# Designing a minibinder for ATP synthase subunit delta

The target is ATP synthase subunit delta from Candidatus Portnoybacteria, possibly a single domain of it.

Target sequence: MKYSSRQYAKALWELLEKKSPAHQGVILNNFMKLLRKQKEFKKLNFIVNELEKIHLTENNLLKAEIISPFPLSKTLTKQTKKFISSFFKRRLKAIILEQKIDKNLIGGFQIKVNDYLIDASVKNMLLKLKRNIRV

Starting binder: DDDDEELRPRPRSRPRYRDDDGRYRLYYYYRYYLGGDDDLRRFFAFQRLLEELKDLAAEASAGEIDEDEADRKLRRIIRRYYREAA

Co-folded model of the target and the binder:
Amino acid sequence: MKYSSRQYAKALWELLEKKSPAHQGVILNNFMKLLRKQKEFKKLNFIVNELEKIHLTENNLLKAEIISPFPLSKTLTKQTKKFISSFFKRRLKAIILEQKIDKNLIGGFQIKVNDYLIDASVKNMLLKLKRNIRV
Amino acid sequence: DDDDEELRPRPRSRPRYRDDDGRYRLYYYYRYYLGGDDDLRRFFAFQRLLEELKDLAAEASAGEIDEDEADRKLRRIIRRYYREAA
């Protein structure tokens, strides 16, 4: 029976956790051999993505991306972290923010966390303005 | 006020923030909020391992490398991880 990428990642994490880096290297090498023998090596990218999620969760961390046309202020960054923490209803040690600059955005910014996207771009604000013009 | 709580203490050597390099933000967080340098080293080593494995998987899936080259790259990735995490 073939396993899902999430099932592979959970099994691999259980083997890797609480092991020395030397033992983890052996486990990883053996895991890669297993994937090839099962003709499942093409799933490796998805398996590693799931493993990253587990690694962050076990460290009570969350990774988020802020996409903006220019750097956000420290105050706005702090407020964004508070929002993300409350949104996910988890006791997090920290939120790892990666900031990316996208000059094609017309003002505002986007926050991407897992499957959620918050769009506060100027384009969206302009659409709201057009809707409110009457007369 | 409480809005500046993250800036206490205010170390004079705080890393300069750069938009294209999330490593300074992660370094800042781990140094001031999560723990000591060993925990930070181990966390980054494992994250880098995952990034390199993703790159290897992409190359293999695109047919850019064969199994022998993939094995050689995997061994190099594991050696780097061991050195950085140890």

All structures and outcomes here are computed predictions, not laboratory measurements.

## Target strands and helices

Trial 1: What does R25Y + L53R + A60S do to the starting design, our first reference?

Prediction: Computed binding drops sharply, leaving no reliable pose. In the reference, binder Arg25 hydrogen-bonds to the backbone of target Leu97, while binder Leu53 rests on target Met32 and Val48, and binder Ala60 on target Phe41. Putting a charge into Leu53's greasy site is probably costly, but the edits cannot be separated.

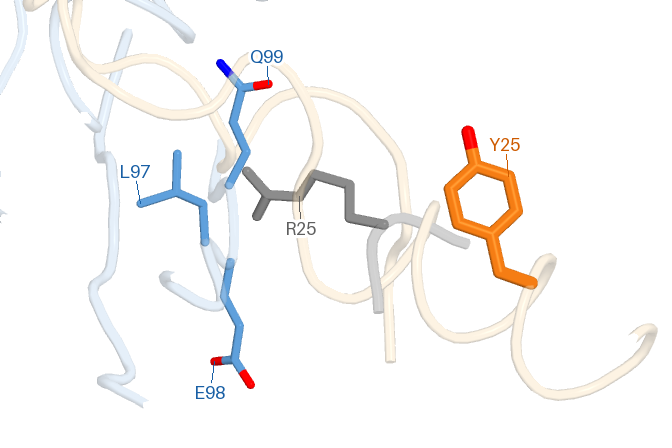
R25Y near target Leu97, Glu98 and Gln99, with the old side chain gray, the new one orange and target residues blue. Throughout, dashed lines are the polar contacts of just the one model drawn; some don't hold up in repeat predictions, and the text doesn't count them.

Trial 2: How does E67R fare in the binder's third helix?

Prediction: It ranks worse. Glu67 lies against target Arg36, and Arg67 keeps that contact in a shifted pose. Two positive charges now sit close together, and their repulsion likely explains the loss.

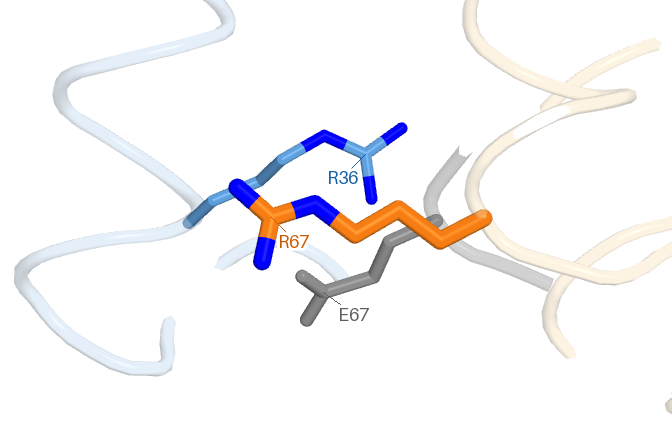
E67R beside target Arg36.

Trial 3: What about the aromatic swaps F43Y + Y81F + Y82F?

Prediction: The variant comes out far behind, with uncertain placement. Binder Phe43 normally meets target His55, Leu56, Leu61 and Ile96, a mostly nonpolar site that may resist a hydroxyl. Both binder tyrosines touch target Pro21, and Tyr81 hydrogen-bonds to target Gln24, which phenylalanine's ring cannot do.

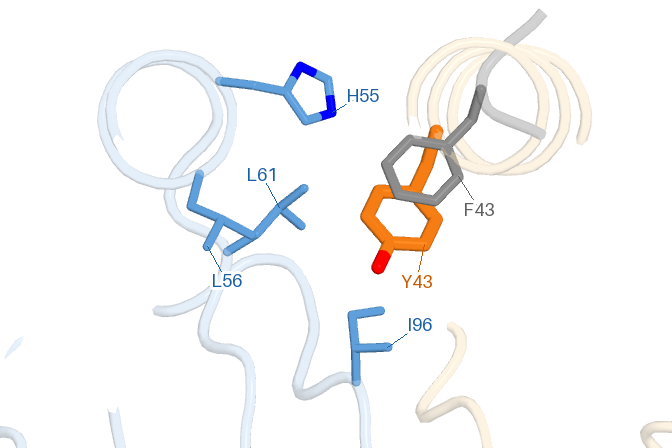
F43Y among target His55, Leu56, Leu61 and Ile96.

Trial 4: Does E5W, in a binder loop, make a difference?

Prediction: The ranking is essentially unchanged, so the reference stays. Glu5 has no lasting target contact, whereas Trp5 reaches target Lys81, Ser85, Ile95 and Leu97. The pose moves, and binder Glu67 forms a salt bridge with target Arg36. Extra contacts need not improve a design.

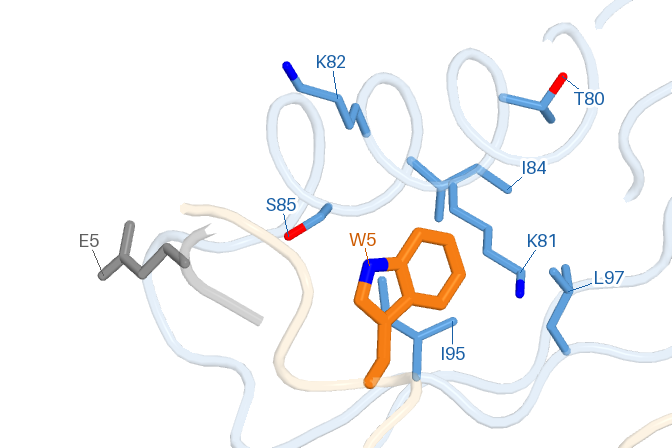
E5W with nearby target residues, including Lys81, Ser85, Ile95 and Leu97.

## The binder's central helix and its neighbors

Trial 5: What follows from R14F + Y30I + F46Y?

Prediction: The modelled interaction gets much weaker, and no dependable complex emerges. Of these binder residues, only Phe46 steadily touches the target, at Trp13, Leu16 and His55. A hydroxyl may fit poorly there, though either other edit could be responsible.

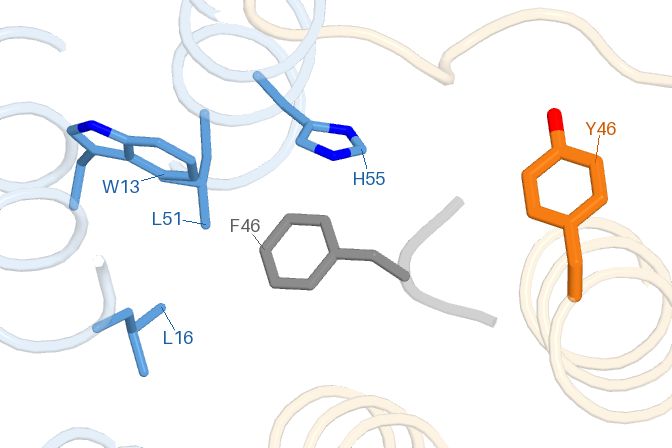
F46Y with target Trp13, Leu16, Leu51 and His55.

Trial 6: How does D19F + L53F + Y81Q compare?

Prediction: It comes out behind. Binder position 19 stays clear of the target, and Phe53 adds target Leu28 and Leu44 to leucine's partners. Binder Gln81, however, loses the bond to target Gln24 and only grazes Pro21. As the pose shifts, binder Lys54 loses its bond to target Asn49 and approaches the like-charged target Lys63. These costs may outweigh the wider packing.

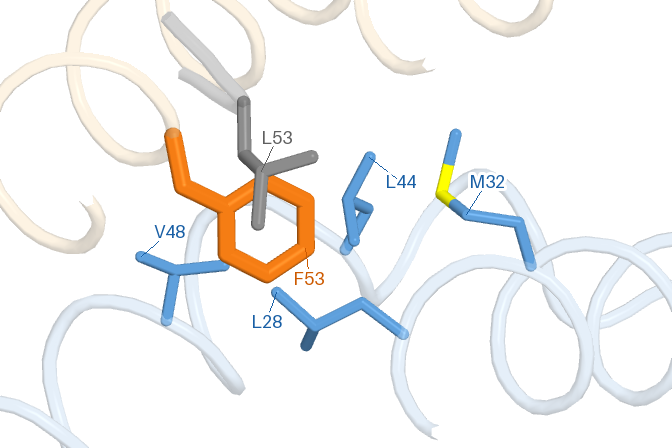
L53F among target Leu28, Met32, Leu44 and Val48.

Trial 7: And L49F + L50Y + E67D?

Prediction: Computed binding goes far down, with the pose unresolved. In the reference, binder Leu49 contacts target Leu28, and binder Leu50 fits against target Val48, Leu51 and Glu52. Two rings may crowd this surface, while the shorter Asp67 has less reach toward target Arg36.

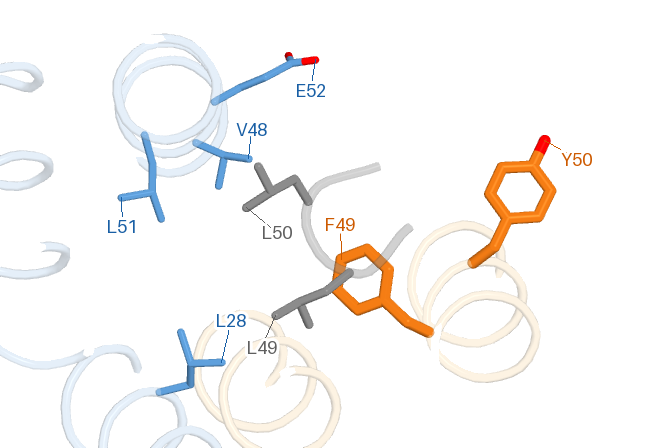
L50Y and L49F with target Leu28, Val48, Leu51 and Glu52.

Trial 8: What does Y30L do on its own?

Prediction: It ranks much worse, and the binder cannot be placed reliably. Tyr30, in the binder's first helix, has no steady target partner, so contacts do not explain this. It may support the binder's own fold.

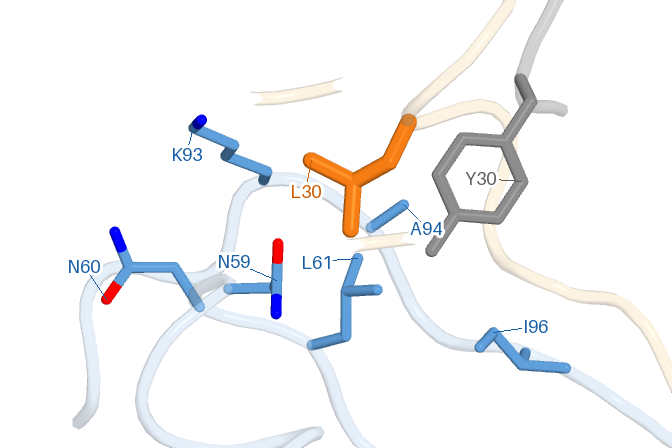
Y30L with target residues including Leu61, Lys93, Ala94 and Ile96.

Trial 9: Where does E67A + L74F + A86F land?

Prediction: Behind the reference, without a trustworthy pose. Binder Ala67 removes an acid beside target Arg36. Phenylalanines replace binder Leu74, which touches target Met32, and terminal Ala86, which brushes target Pro21. Either lost charge or added bulk could matter.

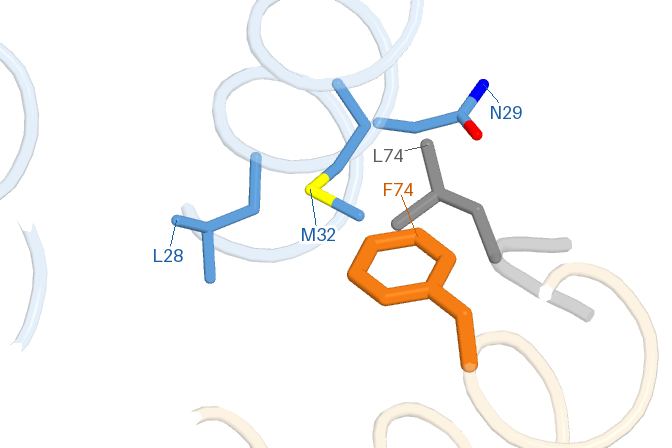
L74F near target Leu28, Asn29 and Met32.

Trial 10: What is the effect of F46R + L49V + A57L?

Prediction: The set is computed to be strongly unfavorable, and the pose is uncertain. Binder Arg46 brings charge to a largely hydrophobic site, and Val49 shortens the side chain facing target Leu28. Binder Leu57 may be too large where alanine meets target Leu44 and Asn45.

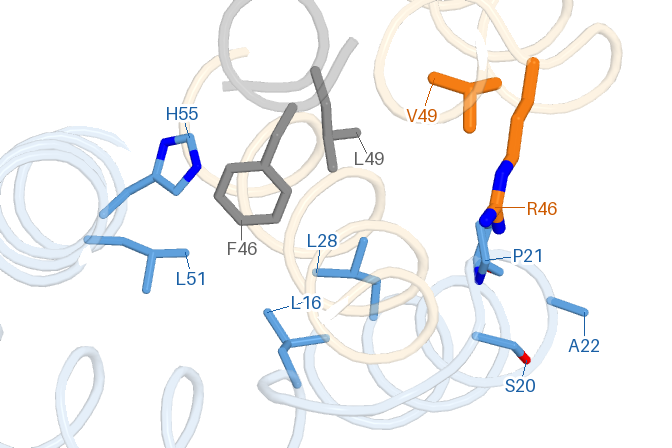
F46R and L49V with target residues including Leu16, Leu28, Leu51 and His55.

Trial 11: How does R25F fare alone?

Prediction: Computed binding goes down, with no clear placement. A phenyl ring cannot reproduce binder Arg25's hydrogen bond to the target's Leu97 backbone, a plausible reason for the decline.

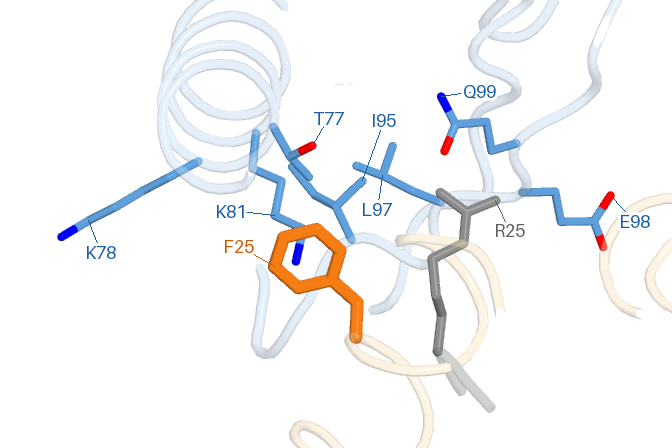
R25F with target residues including Ile95, Leu97, Glu98 and Gln99.

Trial 12: What about L49H?

Prediction: The modelled interaction weakens greatly and yields no reliable pose. Binder Leu49 makes a nonpolar contact with target Leu28, and histidine is both more polar and differently shaped. With phenylalanine and valine also appearing in poorer variants, leucine's particular fit may matter.

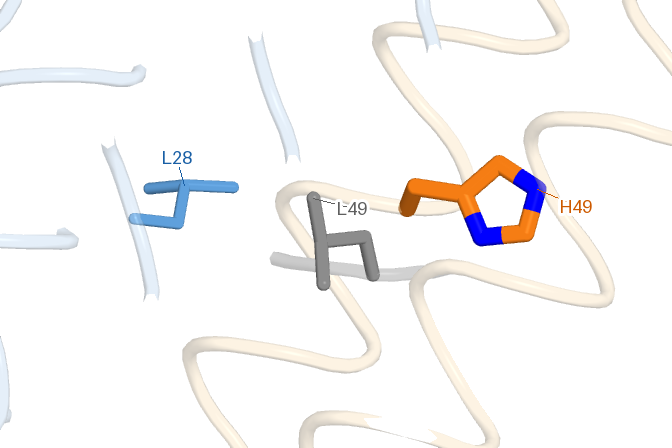
L49H beside target Leu28.

## The target's charged residues and the interface rim

Trial 13: What happens with A70E in the binder's third helix?

Prediction: It ranks far better and becomes the reference. Ala70 hardly reaches target Arg36, but Glu70 forms a salt bridge with it and lies against target Phe41. The pose adjusts, and binder Glu67 loses its packing on Arg36. Glutamate likely suits this spot because it supplies both reach and opposite charge.

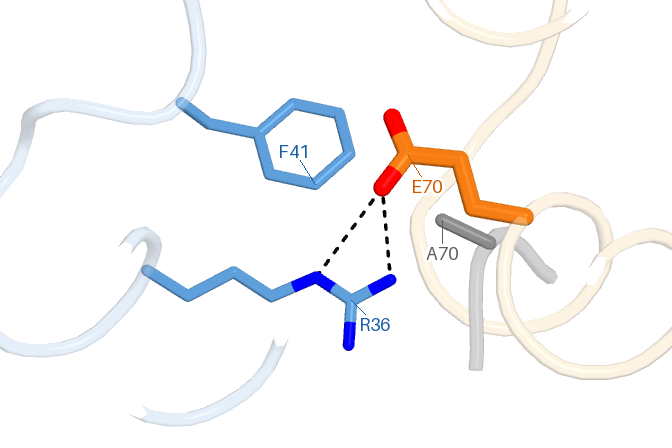
A70E with target Arg36 and Phe41.

Trial 14: How does K54P affect this reference?

Prediction: Computed binding falls steeply, leaving the pose in doubt. Binder Lys54 touches target Val48, hydrogen-bonds to Asn49 and forms a salt bridge with Glu52. Proline can make neither polar link and probably distorts the binder's central helix.

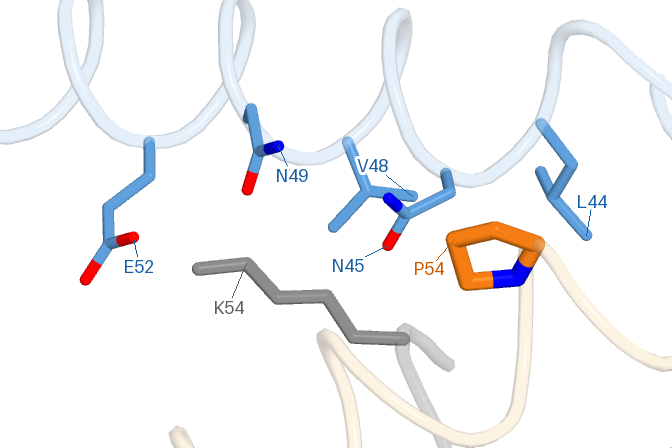
K54P with target residues including Val48, Asn49 and Glu52.

Trial 15: What comes of Y24W + R31I + I78V?

Prediction: The variant ranks worse, in a shifted pose. Binder Trp24 skims target Ile101, as tyrosine does, and also Asp102. Binder Ile31 gains a contact with target Ile96, and Val78 still touches target Gly25. These contacts offer no clear explanation.

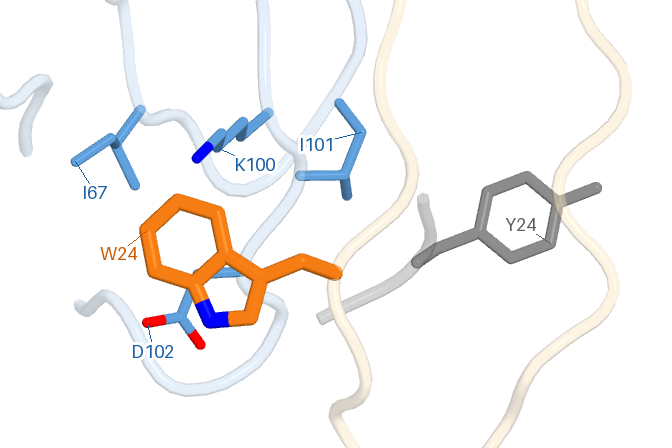
Y24W near target Ile67, Lys100, Ile101 and Asp102.

Trial 16: And Y30I + D37L + A60G?

Prediction: It comes out well behind, lacking a dependable pose. Binder Tyr30 and Asp37 have no steady target contacts, while Gly60 removes the methyl group facing target Phe41. Tyr30's replacement is a suspect given trial 8, though glycine can also loosen a helix.

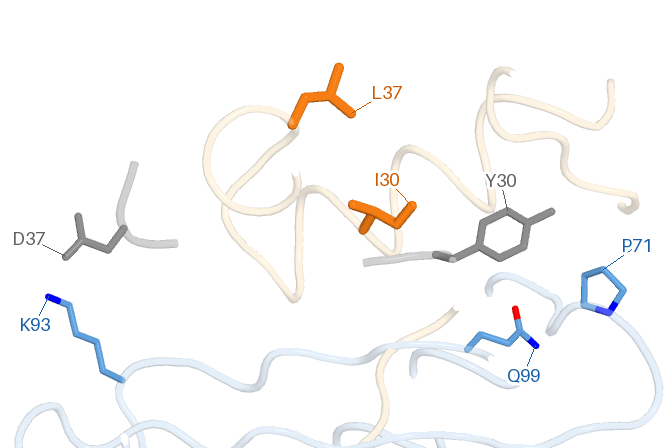
Y30I and D37L with target Pro71, Lys93 and Gln99.

Trial 17: How does R23T + Y28E + A85F rank?

Prediction: Much worse, and the pose moves. Binder Thr23 gives up arginine's salt bridge with target Asp102. Binder position 28 stays out of steady contact, and Phe85 touches target Pro21 as alanine does. The lost bridge may contribute, but it is not tested alone.

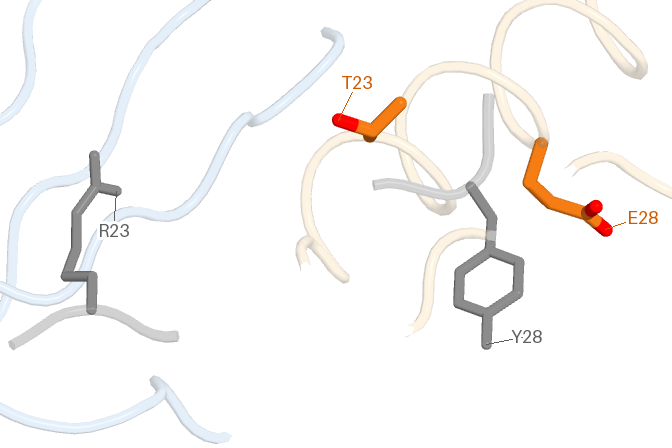
Y28E and R23T, with no target residue close enough to be drawn.

Trial 18: What does Y33D + L50Y + E70D do?

Prediction: The combination is computed to be highly unfavorable, with no settled placement. Binder Asp33 removes a ring that rests on target Ala94, and Tyr50 again replaces a closely packed leucine. Binder Asp70 keeps the charge but may be too short to engage both target Arg36 and Phe41.

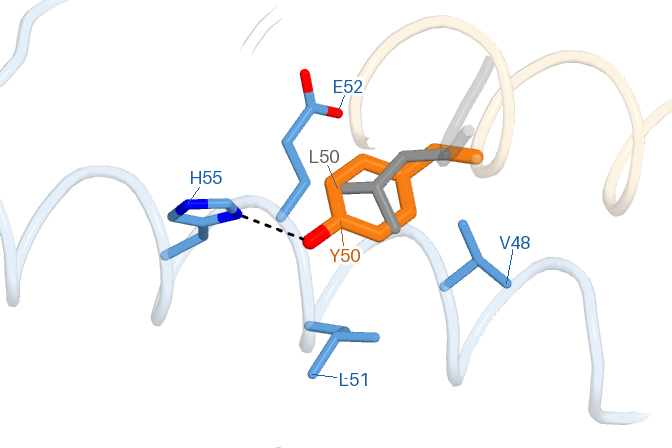
L50Y with target Val48, Leu51, Glu52 and His55.

Trial 19: What is the result of Y27Q + K54R + Y82E?

Prediction: Computed binding goes up, and all three edits are kept. Binder position 27 has no steady contact either way. Binder Arg54 preserves the links to target Asn49 and Glu52, while Glu82 keeps target Ala22 but leaves Pro21. In the shifted pose, binder Phe46, Glu67 and Ile78 gain packing on target Leu51, Arg36 and Leu28, respectively. That fit may help, but no single edit can be credited.

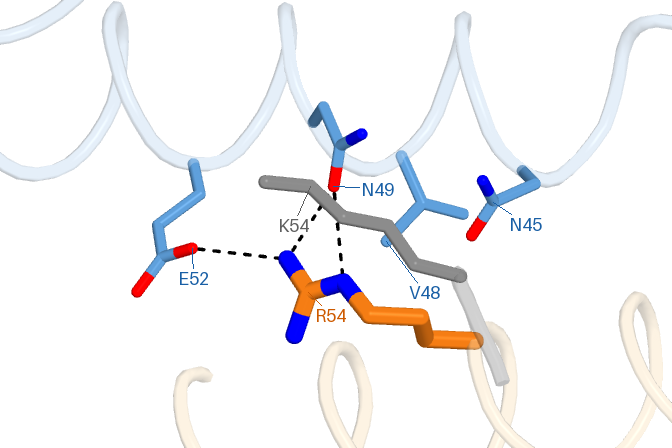
K54R with target Asn45, Val48, Asn49 and Glu52.

## What the target wants from a binder

The best design carries Y27Q + K54R + A70E + Y82E. It ranks far above the start, with a confidently predicted interface.

Final binder: DDDDEELRPRPRSRPRYRDDDGRYRLQYYYRYYLGGDDDLRRFFAFQRLLEELRDLAAEASAGEIDEDEEDRKLRRIIRRYEREAA

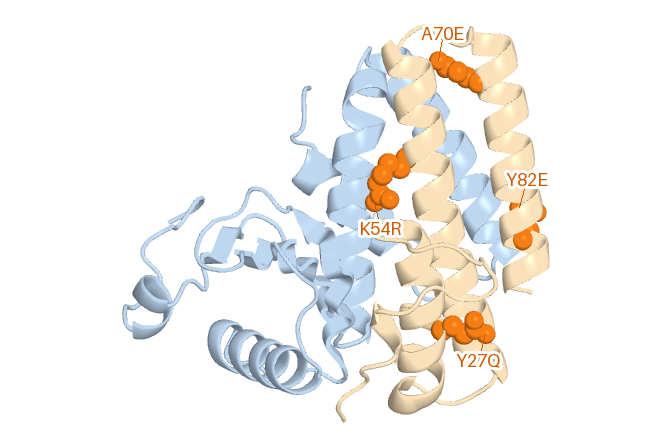
The final complex, with the target pale blue, the binder pale orange and side chains that differ from the start as orange spheres.

The predictions favor a hydrophobic face on the binder's central helix: phenylalanine at 43 and 46, leucine at 49, 50 and 53, and small alanines at 57 and 60. Among these, only position 49 is tested alone. Binder Leu74, Ile78 and Tyr81 extend the packing, while the first helix rests against target Ala94 and Ile96.

Around that face, they favor complementary polar groups. The clearest gain is binder Glu70, which joins Glu67 and Asp71 at target Arg36. Binder position 54 suits a long basic side chain that reaches target Asn49 and Glu52, and binder Gln47 and Tyr81 hydrogen-bond to target His55 and Gln24.

The predictions disfavor positive charge at binder position 67, histidine at 49 and proline at 54. They also argue for keeping binder Arg25 and Tyr30, although neither has a steady target contact in the final model.